# Design review: a minibinder against probable glycine cleavage system H protein

The target is the probable glycine cleavage system H protein: MQVGGYSVPDDLLYTKEHEWAKADGASVTVGITDYAAKTLNDVVYVTSPKAGEKLIQFKVMGTVESIKAVSELYSPLSGTVVKVNSKLDMSPELVNKSPYGEGWLVVVEAPDFDSERGNLLDAKAYSAYLSSLLK

The starting design is a helical minibinder of 85 residues: SEYERRLERLERDYKRLFWELKRRYEEIEEEMRRRGASGRALERLEEEQRISMRGLGILYVFFRDALPINTDVDRYIDALERYVQ

Binder helix 2 lies across the target's strands and adjoining loops, meeting target Tyr45, Glu65, Ser66, Val70, Ile67 and Asp42. Helix 1 also reaches target Tyr45, through Phe18, while its Lys15, Trp19 and Lys22 face the target stretch from Asp89 to Glu93. All structures and binding effects here come from computation, not measurement.

Each round edits the incumbent, the best design so far, and edits always name binder residues.

## The middle of helix 2, and helix 3

Round 1 makes p.Gln49Lys, replacing a glutamine that hydrogen-bonds to target Tyr45. As a result, predicted affinity is lost. The variant cannot be placed reliably on the target; perhaps a charged amine is a poor substitute for the neutral amide.

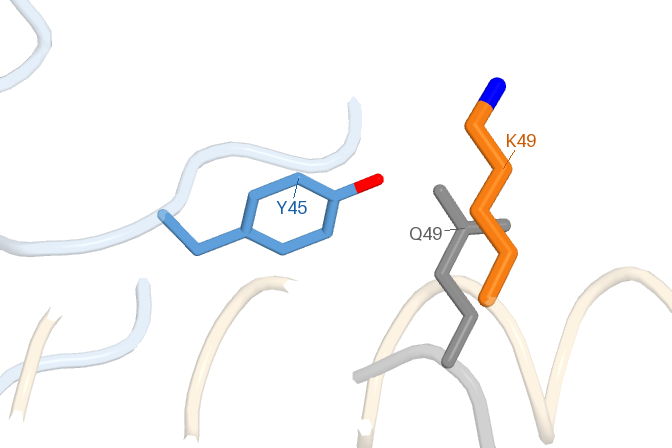
The p.Gln49Lys edit beside target Tyr45, with the old side chain gray, the new one orange and the target residue blue. These views use one predicted model apiece and draw its polar contacts as dashes; only those that persist from model to model count as bonds in the text.

Round 2 makes p.Arg75Ala on helix 3, where the arginine has no lasting target contact. Following this edit, the binder is predicted to bind more strongly, and it becomes the incumbent. Alanine has no lasting contact either, so the interface does not explain the gain.

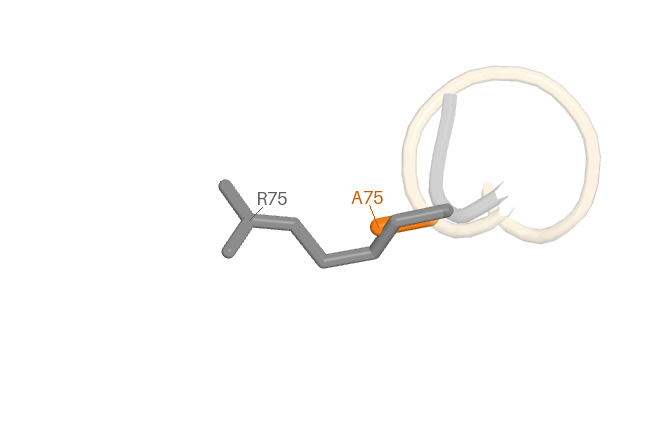
The p.Arg75Ala edit, with no target residue near enough to draw.

Round 3 makes p.Arg54Tyr. The arginine lies against target Val44, Glu65 and Val70 and hydrogen-bonds to the backbone of target Ser66. The edit appears highly detrimental to modelled binding. No dependable bound structure emerges, possibly because a rigid ring cannot fit here.

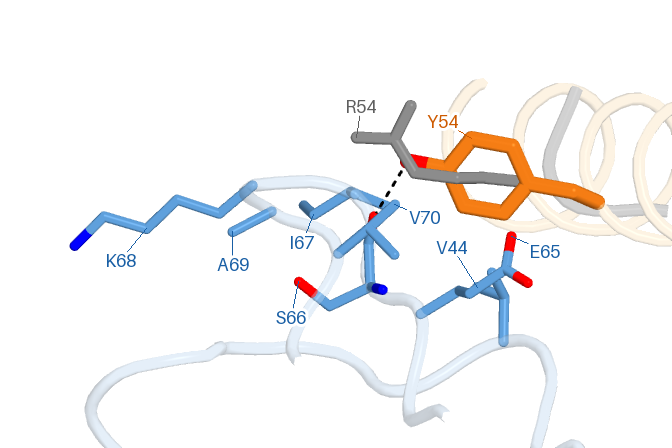
The p.Arg54Tyr edit among target Val44 and Glu65 through Val70.

Round 4 makes p.Arg54Gly, removing that same side chain altogether. The computed call is favorable, and the edit is carried forward with p.Arg75Ala. Gly54 only grazes target Val44, Tyr45 and Glu65. Binder Glu46 gains packing against target Thr47, while binder Arg50 stops packing against target Glu65 but keeps their salt bridge. Less bulk may let the helix settle better on the strands.

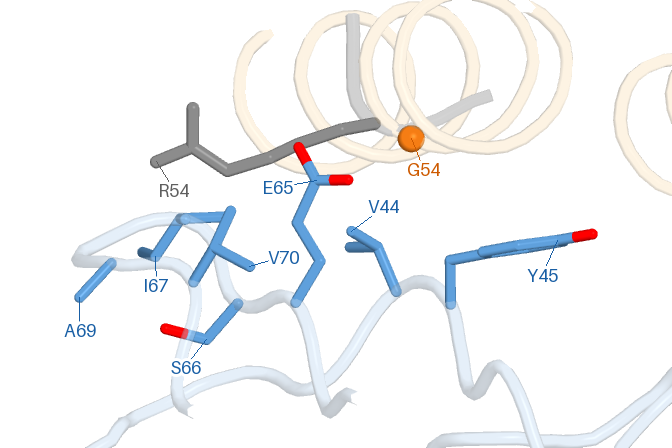
The p.Arg54Gly edit near target Val44, Tyr45, Glu65, Ser66 and Val70.

## Charged positions on helices 2 and 1

Round 5 makes p.Arg50Lys. The arginine rests on target Tyr45 and Val70 and forms a salt bridge with target Glu65. Per the prediction, the edit compromises binding severely. The new lysine touches target Tyr45 and Thr47 without making the bridge. Binder Glu46 leaves target Thr47, and binder Phe18 gains target Asp89. Positive charge alone seems insufficient without arginine's reach and broad guanidinium group.

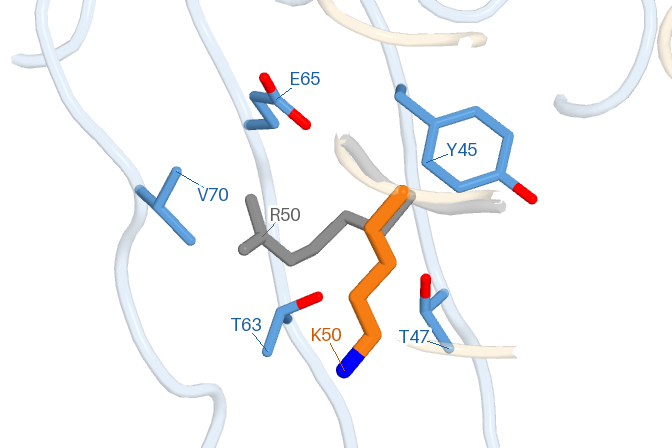
The p.Arg50Lys edit with target Tyr45, Thr47, Thr63, Glu65 and Val70.

Round 6 makes p.Arg64Ile, at an arginine salt-bridged to target Asp42. As a result, much predicted affinity is lost. The binder's placement becomes uncertain, plausibly because isoleucine offers the carboxylate no partner.

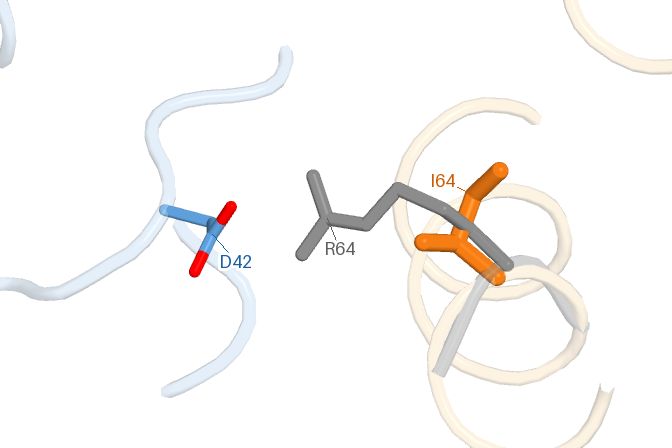
The p.Arg64Ile variant laid onto the earlier design's pose, beside target Asp42.

Round 7 makes p.Arg23Lys on helix 1, where the arginine has no persistent target partner. Following this edit, the binder is expected to bind far more strongly, and the incumbent now carries p.Arg23Lys/p.Arg54Gly/p.Arg75Ala. Lysine also lacks a persistent partner, leaving this large gain unexplained by contacts.

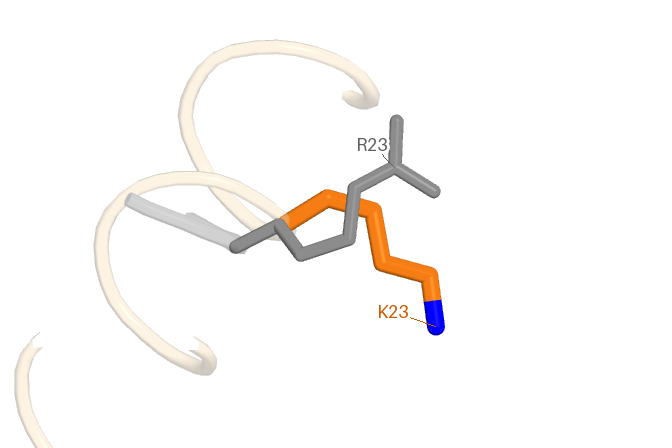
The p.Arg23Lys edit, with no target residue within drawing range.

## Helix 2 along the strands and loops

Round 8 makes p.Val61Asn, at a valine nestled against target Asp42 and Ile67. The edit appears very harmful to predicted binding. The complex has no trustworthy arrangement; a polar amide probably suits the target's isoleucine poorly.

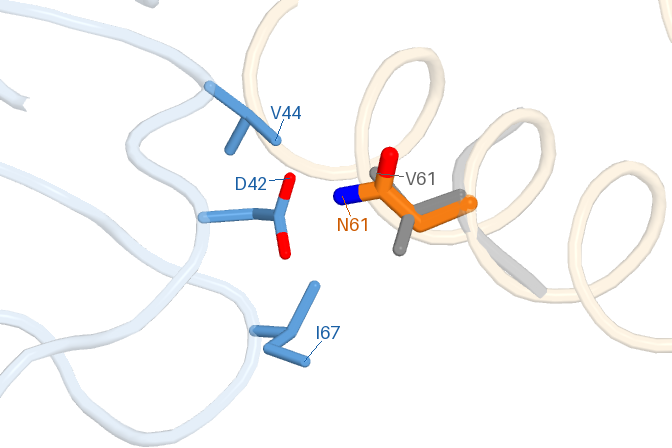
The p.Val61Asn variant overlaid on the earlier design's pose, with target Asp42, Val44 and Ile67.

Round 9 makes p.Arg50Ala, trimming the arginine that spans target Tyr45, Val70 and Glu65. The computed call is unfavorable. Alanine retains only target Tyr45, while binder Lys15 adds packing against target Met90. The missing bridge and Val70 contact are the likely cost, although the contacts do not show why alanine suffers less than lysine.

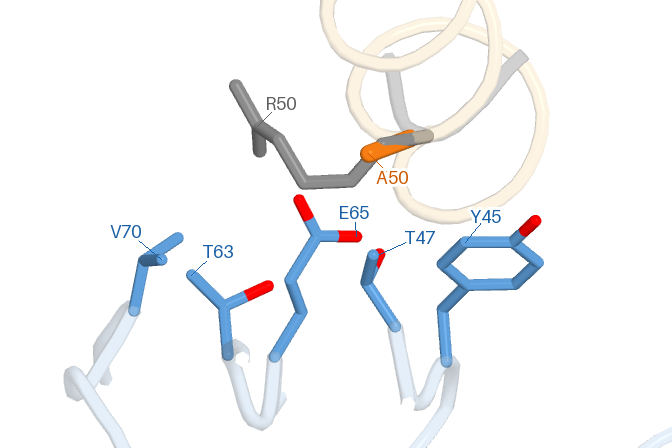
The p.Arg50Ala edit with target Tyr45, Thr47, Thr63, Glu65 and Val70.

Round 10 makes p.Ile58Val, shortening a side chain that leans on target Ile67. Per the prediction, the edit is about neutral, and the incumbent keeps isoleucine. Valine holds the same contact, suggesting that the extra carbon contributes little.

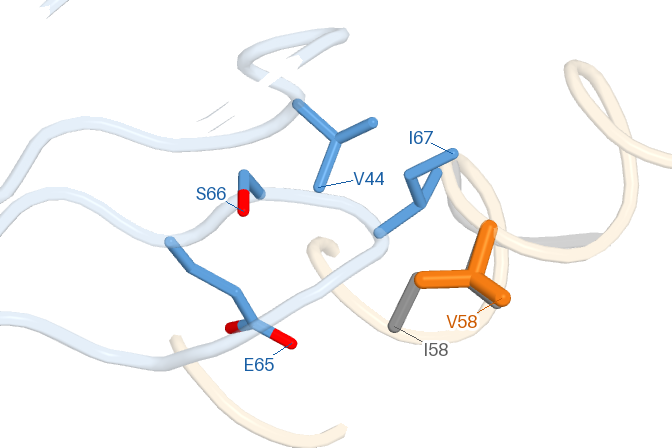
The p.Ile58Val edit near target Val44, Glu65, Ser66 and Ile67.

Round 11 makes p.Glu46Lys. The glutamate touches target Thr47 and forms a salt bridge with target Lys50. As a result of the edit, computed affinity falls sharply. The Thr47 contact survives but the bridge does not, and two positive charges probably now repel. New packing of binder Lys15 against target Met90 and binder Phe18 against target Asp89 does not compensate.

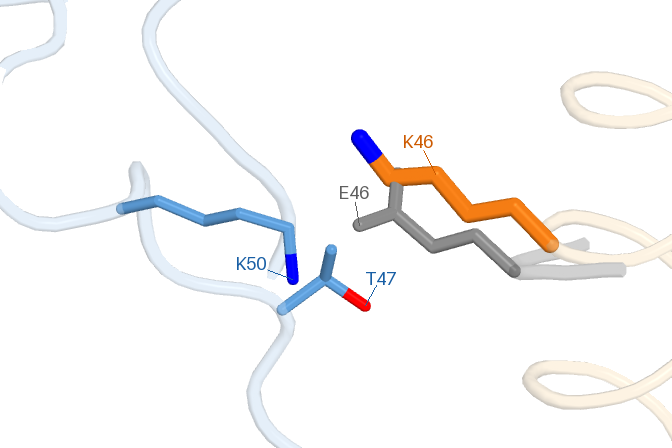
The p.Glu46Lys edit beside target Thr47 and Lys50.

Round 12 makes p.Arg50Val, again replacing the partner of target Tyr45, Val70 and Glu65. Following this edit, the binder is predicted to bind far more weakly. Valine keeps only target Val70. Binder Lys15 and Glu46 lose their salt bridges, binder Phe18 trades target Met90 for Asp89, and binder Lys22 gains a bridge to that aspartate. Beyond losing the Glu65 pairing, a branched residue may shift how the whole binder sits.

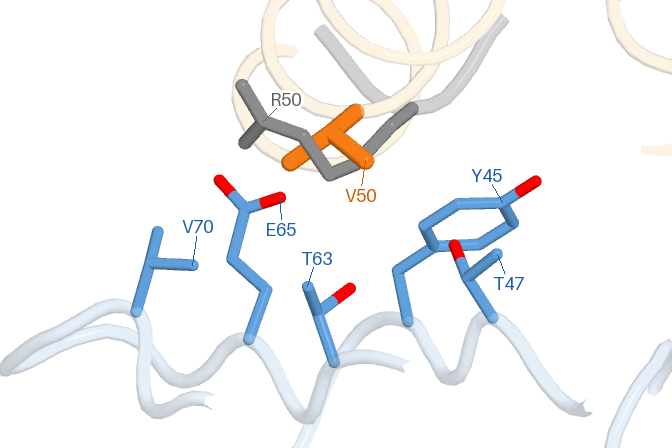
The p.Arg50Val edit with target Tyr45, Thr47, Thr63, Glu65 and Val70.

Round 13 makes p.Gly54Arg, restoring the starting residue where glycine skims target Val44, Tyr45 and Glu65. The edit appears strongly detrimental to modelled binding. Arginine recovers its earlier contacts, and binder Lys15 and Arg50 gain packing. However, binder Glu46 loses target Thr47 and Lys50, and binder Phe18 loses target Met90. Bulk here seems to buy local contacts at the expense of more useful ones elsewhere.

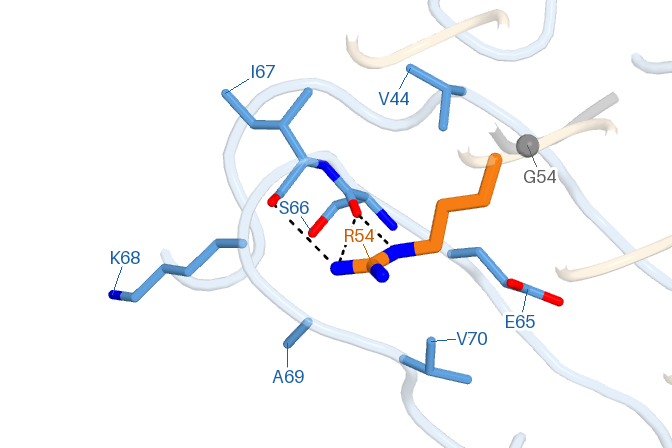
The p.Gly54Arg edit among target Val44 and Glu65 through Val70.

Round 14 makes p.Val61Gln, at the contact with target Asp42 and Ile67. The computed call is heavily unfavorable. No reliable binding mode is found, and the longer amide presumably replaces valine's compact nonpolar surface no better than asparagine does.

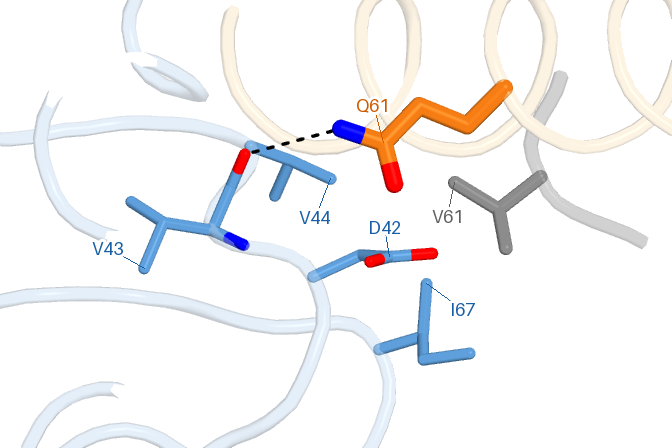
The p.Val61Gln edit with target Asp42, Val43, Val44 and Ile67.

Round 15 makes p.Gly57Ala, where glycine just brushes target Val44. Per the prediction, the edit greatly compromises binding. Alanine presses against Val44, and binder Lys15 exchanges its hydrogen bond and salt bridge for packing against target Met90. Binder Glu46 also loses its bridge, while binder Phe18 and Lys22 gain interactions with target Asp89. A single methyl group may be enough to nudge the helix out of position.

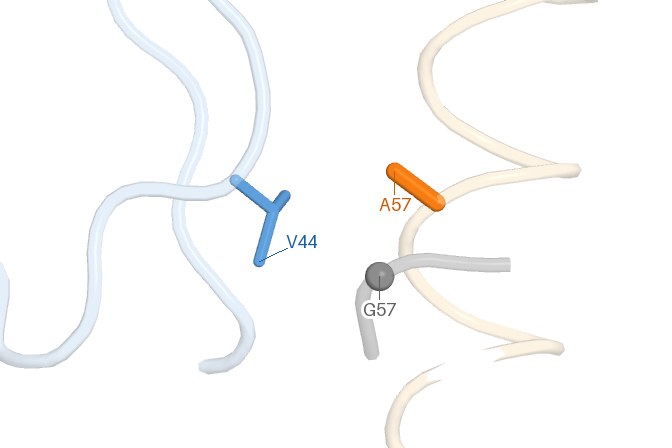
The p.Gly57Ala edit beside target Val44.

Round 16 makes p.Met53Tyr, at a methionine lying against target Tyr45. As a result, a great deal of expected affinity is lost. The model cannot settle on a bound structure, perhaps because a stiff ring cannot mold itself to Tyr45 as methionine can.

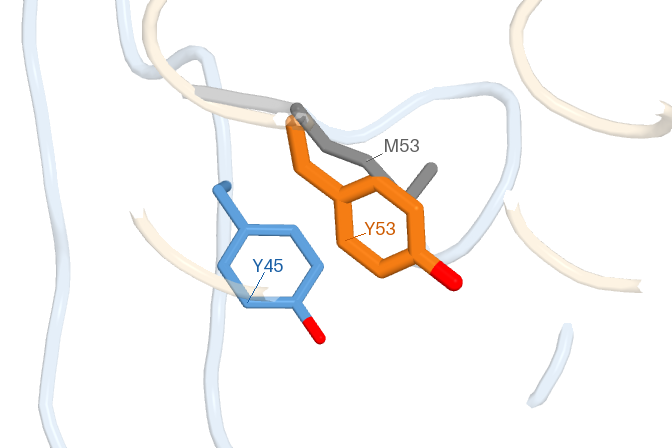
The p.Met53Tyr edit beside target Tyr45.

Round 17 makes p.Val61Arg, replacing the valine against target Asp42 and Ile67. Following this edit, the binder is predicted to bind much more weakly, and its placement is unresolved. Arginine could in principle pair with Asp42, but together with both amides it suggests that this site prefers a small hydrophobic group.

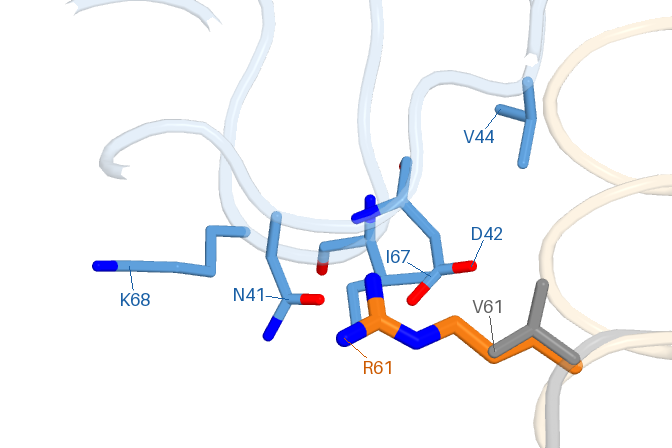
The p.Val61Arg variant laid onto the earlier design's pose, with target Asn41, Asp42, Val44, Ile67 and Lys68.

## Hydrogen bonds to target Met90 and Tyr45

Round 18 makes p.Lys15Arg. The lysine hydrogen-bonds to the backbone of target Met90 and forms a salt bridge with target Glu93. The edit appears highly detrimental to computed binding. Arginine keeps both interactions and adds packing against Met90, while binder Phe18 and Lys22 gain interactions with target Asp89. These contacts do not account for the loss.

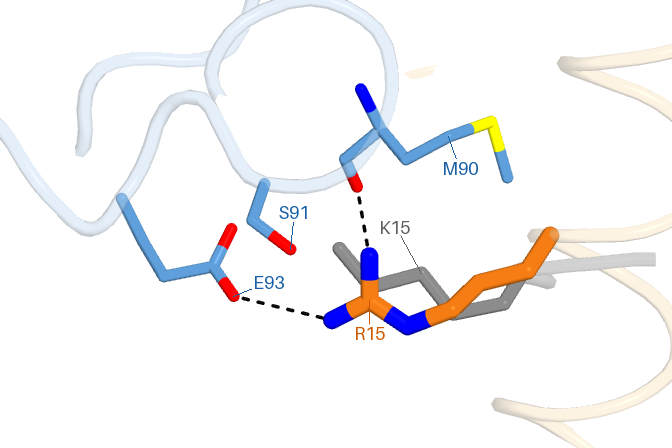
The p.Lys15Arg edit with target Met90, Ser91 and Glu93.

Round 19 makes p.Gln49Phe, at the glutamine hydrogen-bonded to target Tyr45. The predicted call is very unfavorable, with no dependable structure for the complex. Phenylalanine cannot supply that bond, and the lysine result likewise suggests that the amide matters.

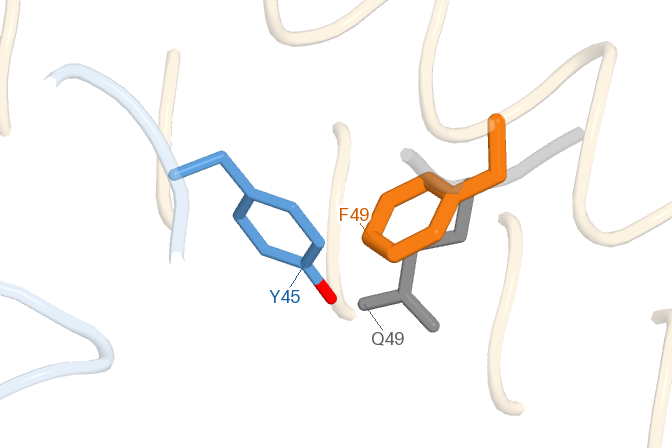
The p.Gln49Phe edit beside target Tyr45.

## The whole interface

The best design overall carries p.Arg23Lys/p.Arg54Gly/p.Arg75Ala. It is predicted to bind far better than the start, and its interface is modelled with confidence.

Its sequence is: SEYERRLERLERDYKRLFWELKKRYEEIEEEMRRRGASGRALERLEEEQRISMGGLGILYVFFRDALPINTDVDAYIDALERYVQ

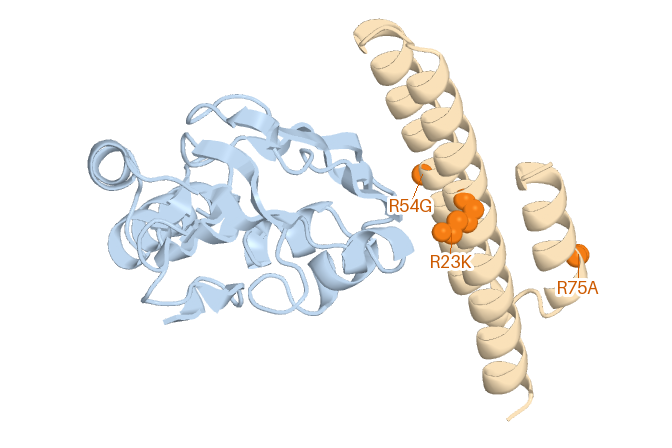
The final complex, with the target pale blue, the binder pale orange and the side chains that differ from the start as orange spheres.

The predictions favor a helix with very little bulk facing target Val44: glycine at binder positions 54 and 57. Binder Phe18, the Gln49 amide and flexible Met53 surround target Tyr45. Target Ile67 is best met by aliphatic side chains, with isoleucine or valine at binder position 58 and valine at 61.

They also favor salt bridges along helix 2, from binder Glu46, Arg50 and Arg64 to target Lys50, Glu65 and Asp42, respectively. On helix 1, Lys15 engages target Met90 and Glu93, supported by Phe18, Trp19 and Lys22, whose alternatives are untested. Binder Lys23 and Ala75 are preferred for reasons the contacts do not reveal.

The predictions argue against aromatic rings at binder positions 49, 53 and 54, polar residues at 61, and lysine at 46 or 49. Even swaps that preserve charge are disfavored at two contact sites: the modelled preference is arginine at binder position 50 and lysine at 15.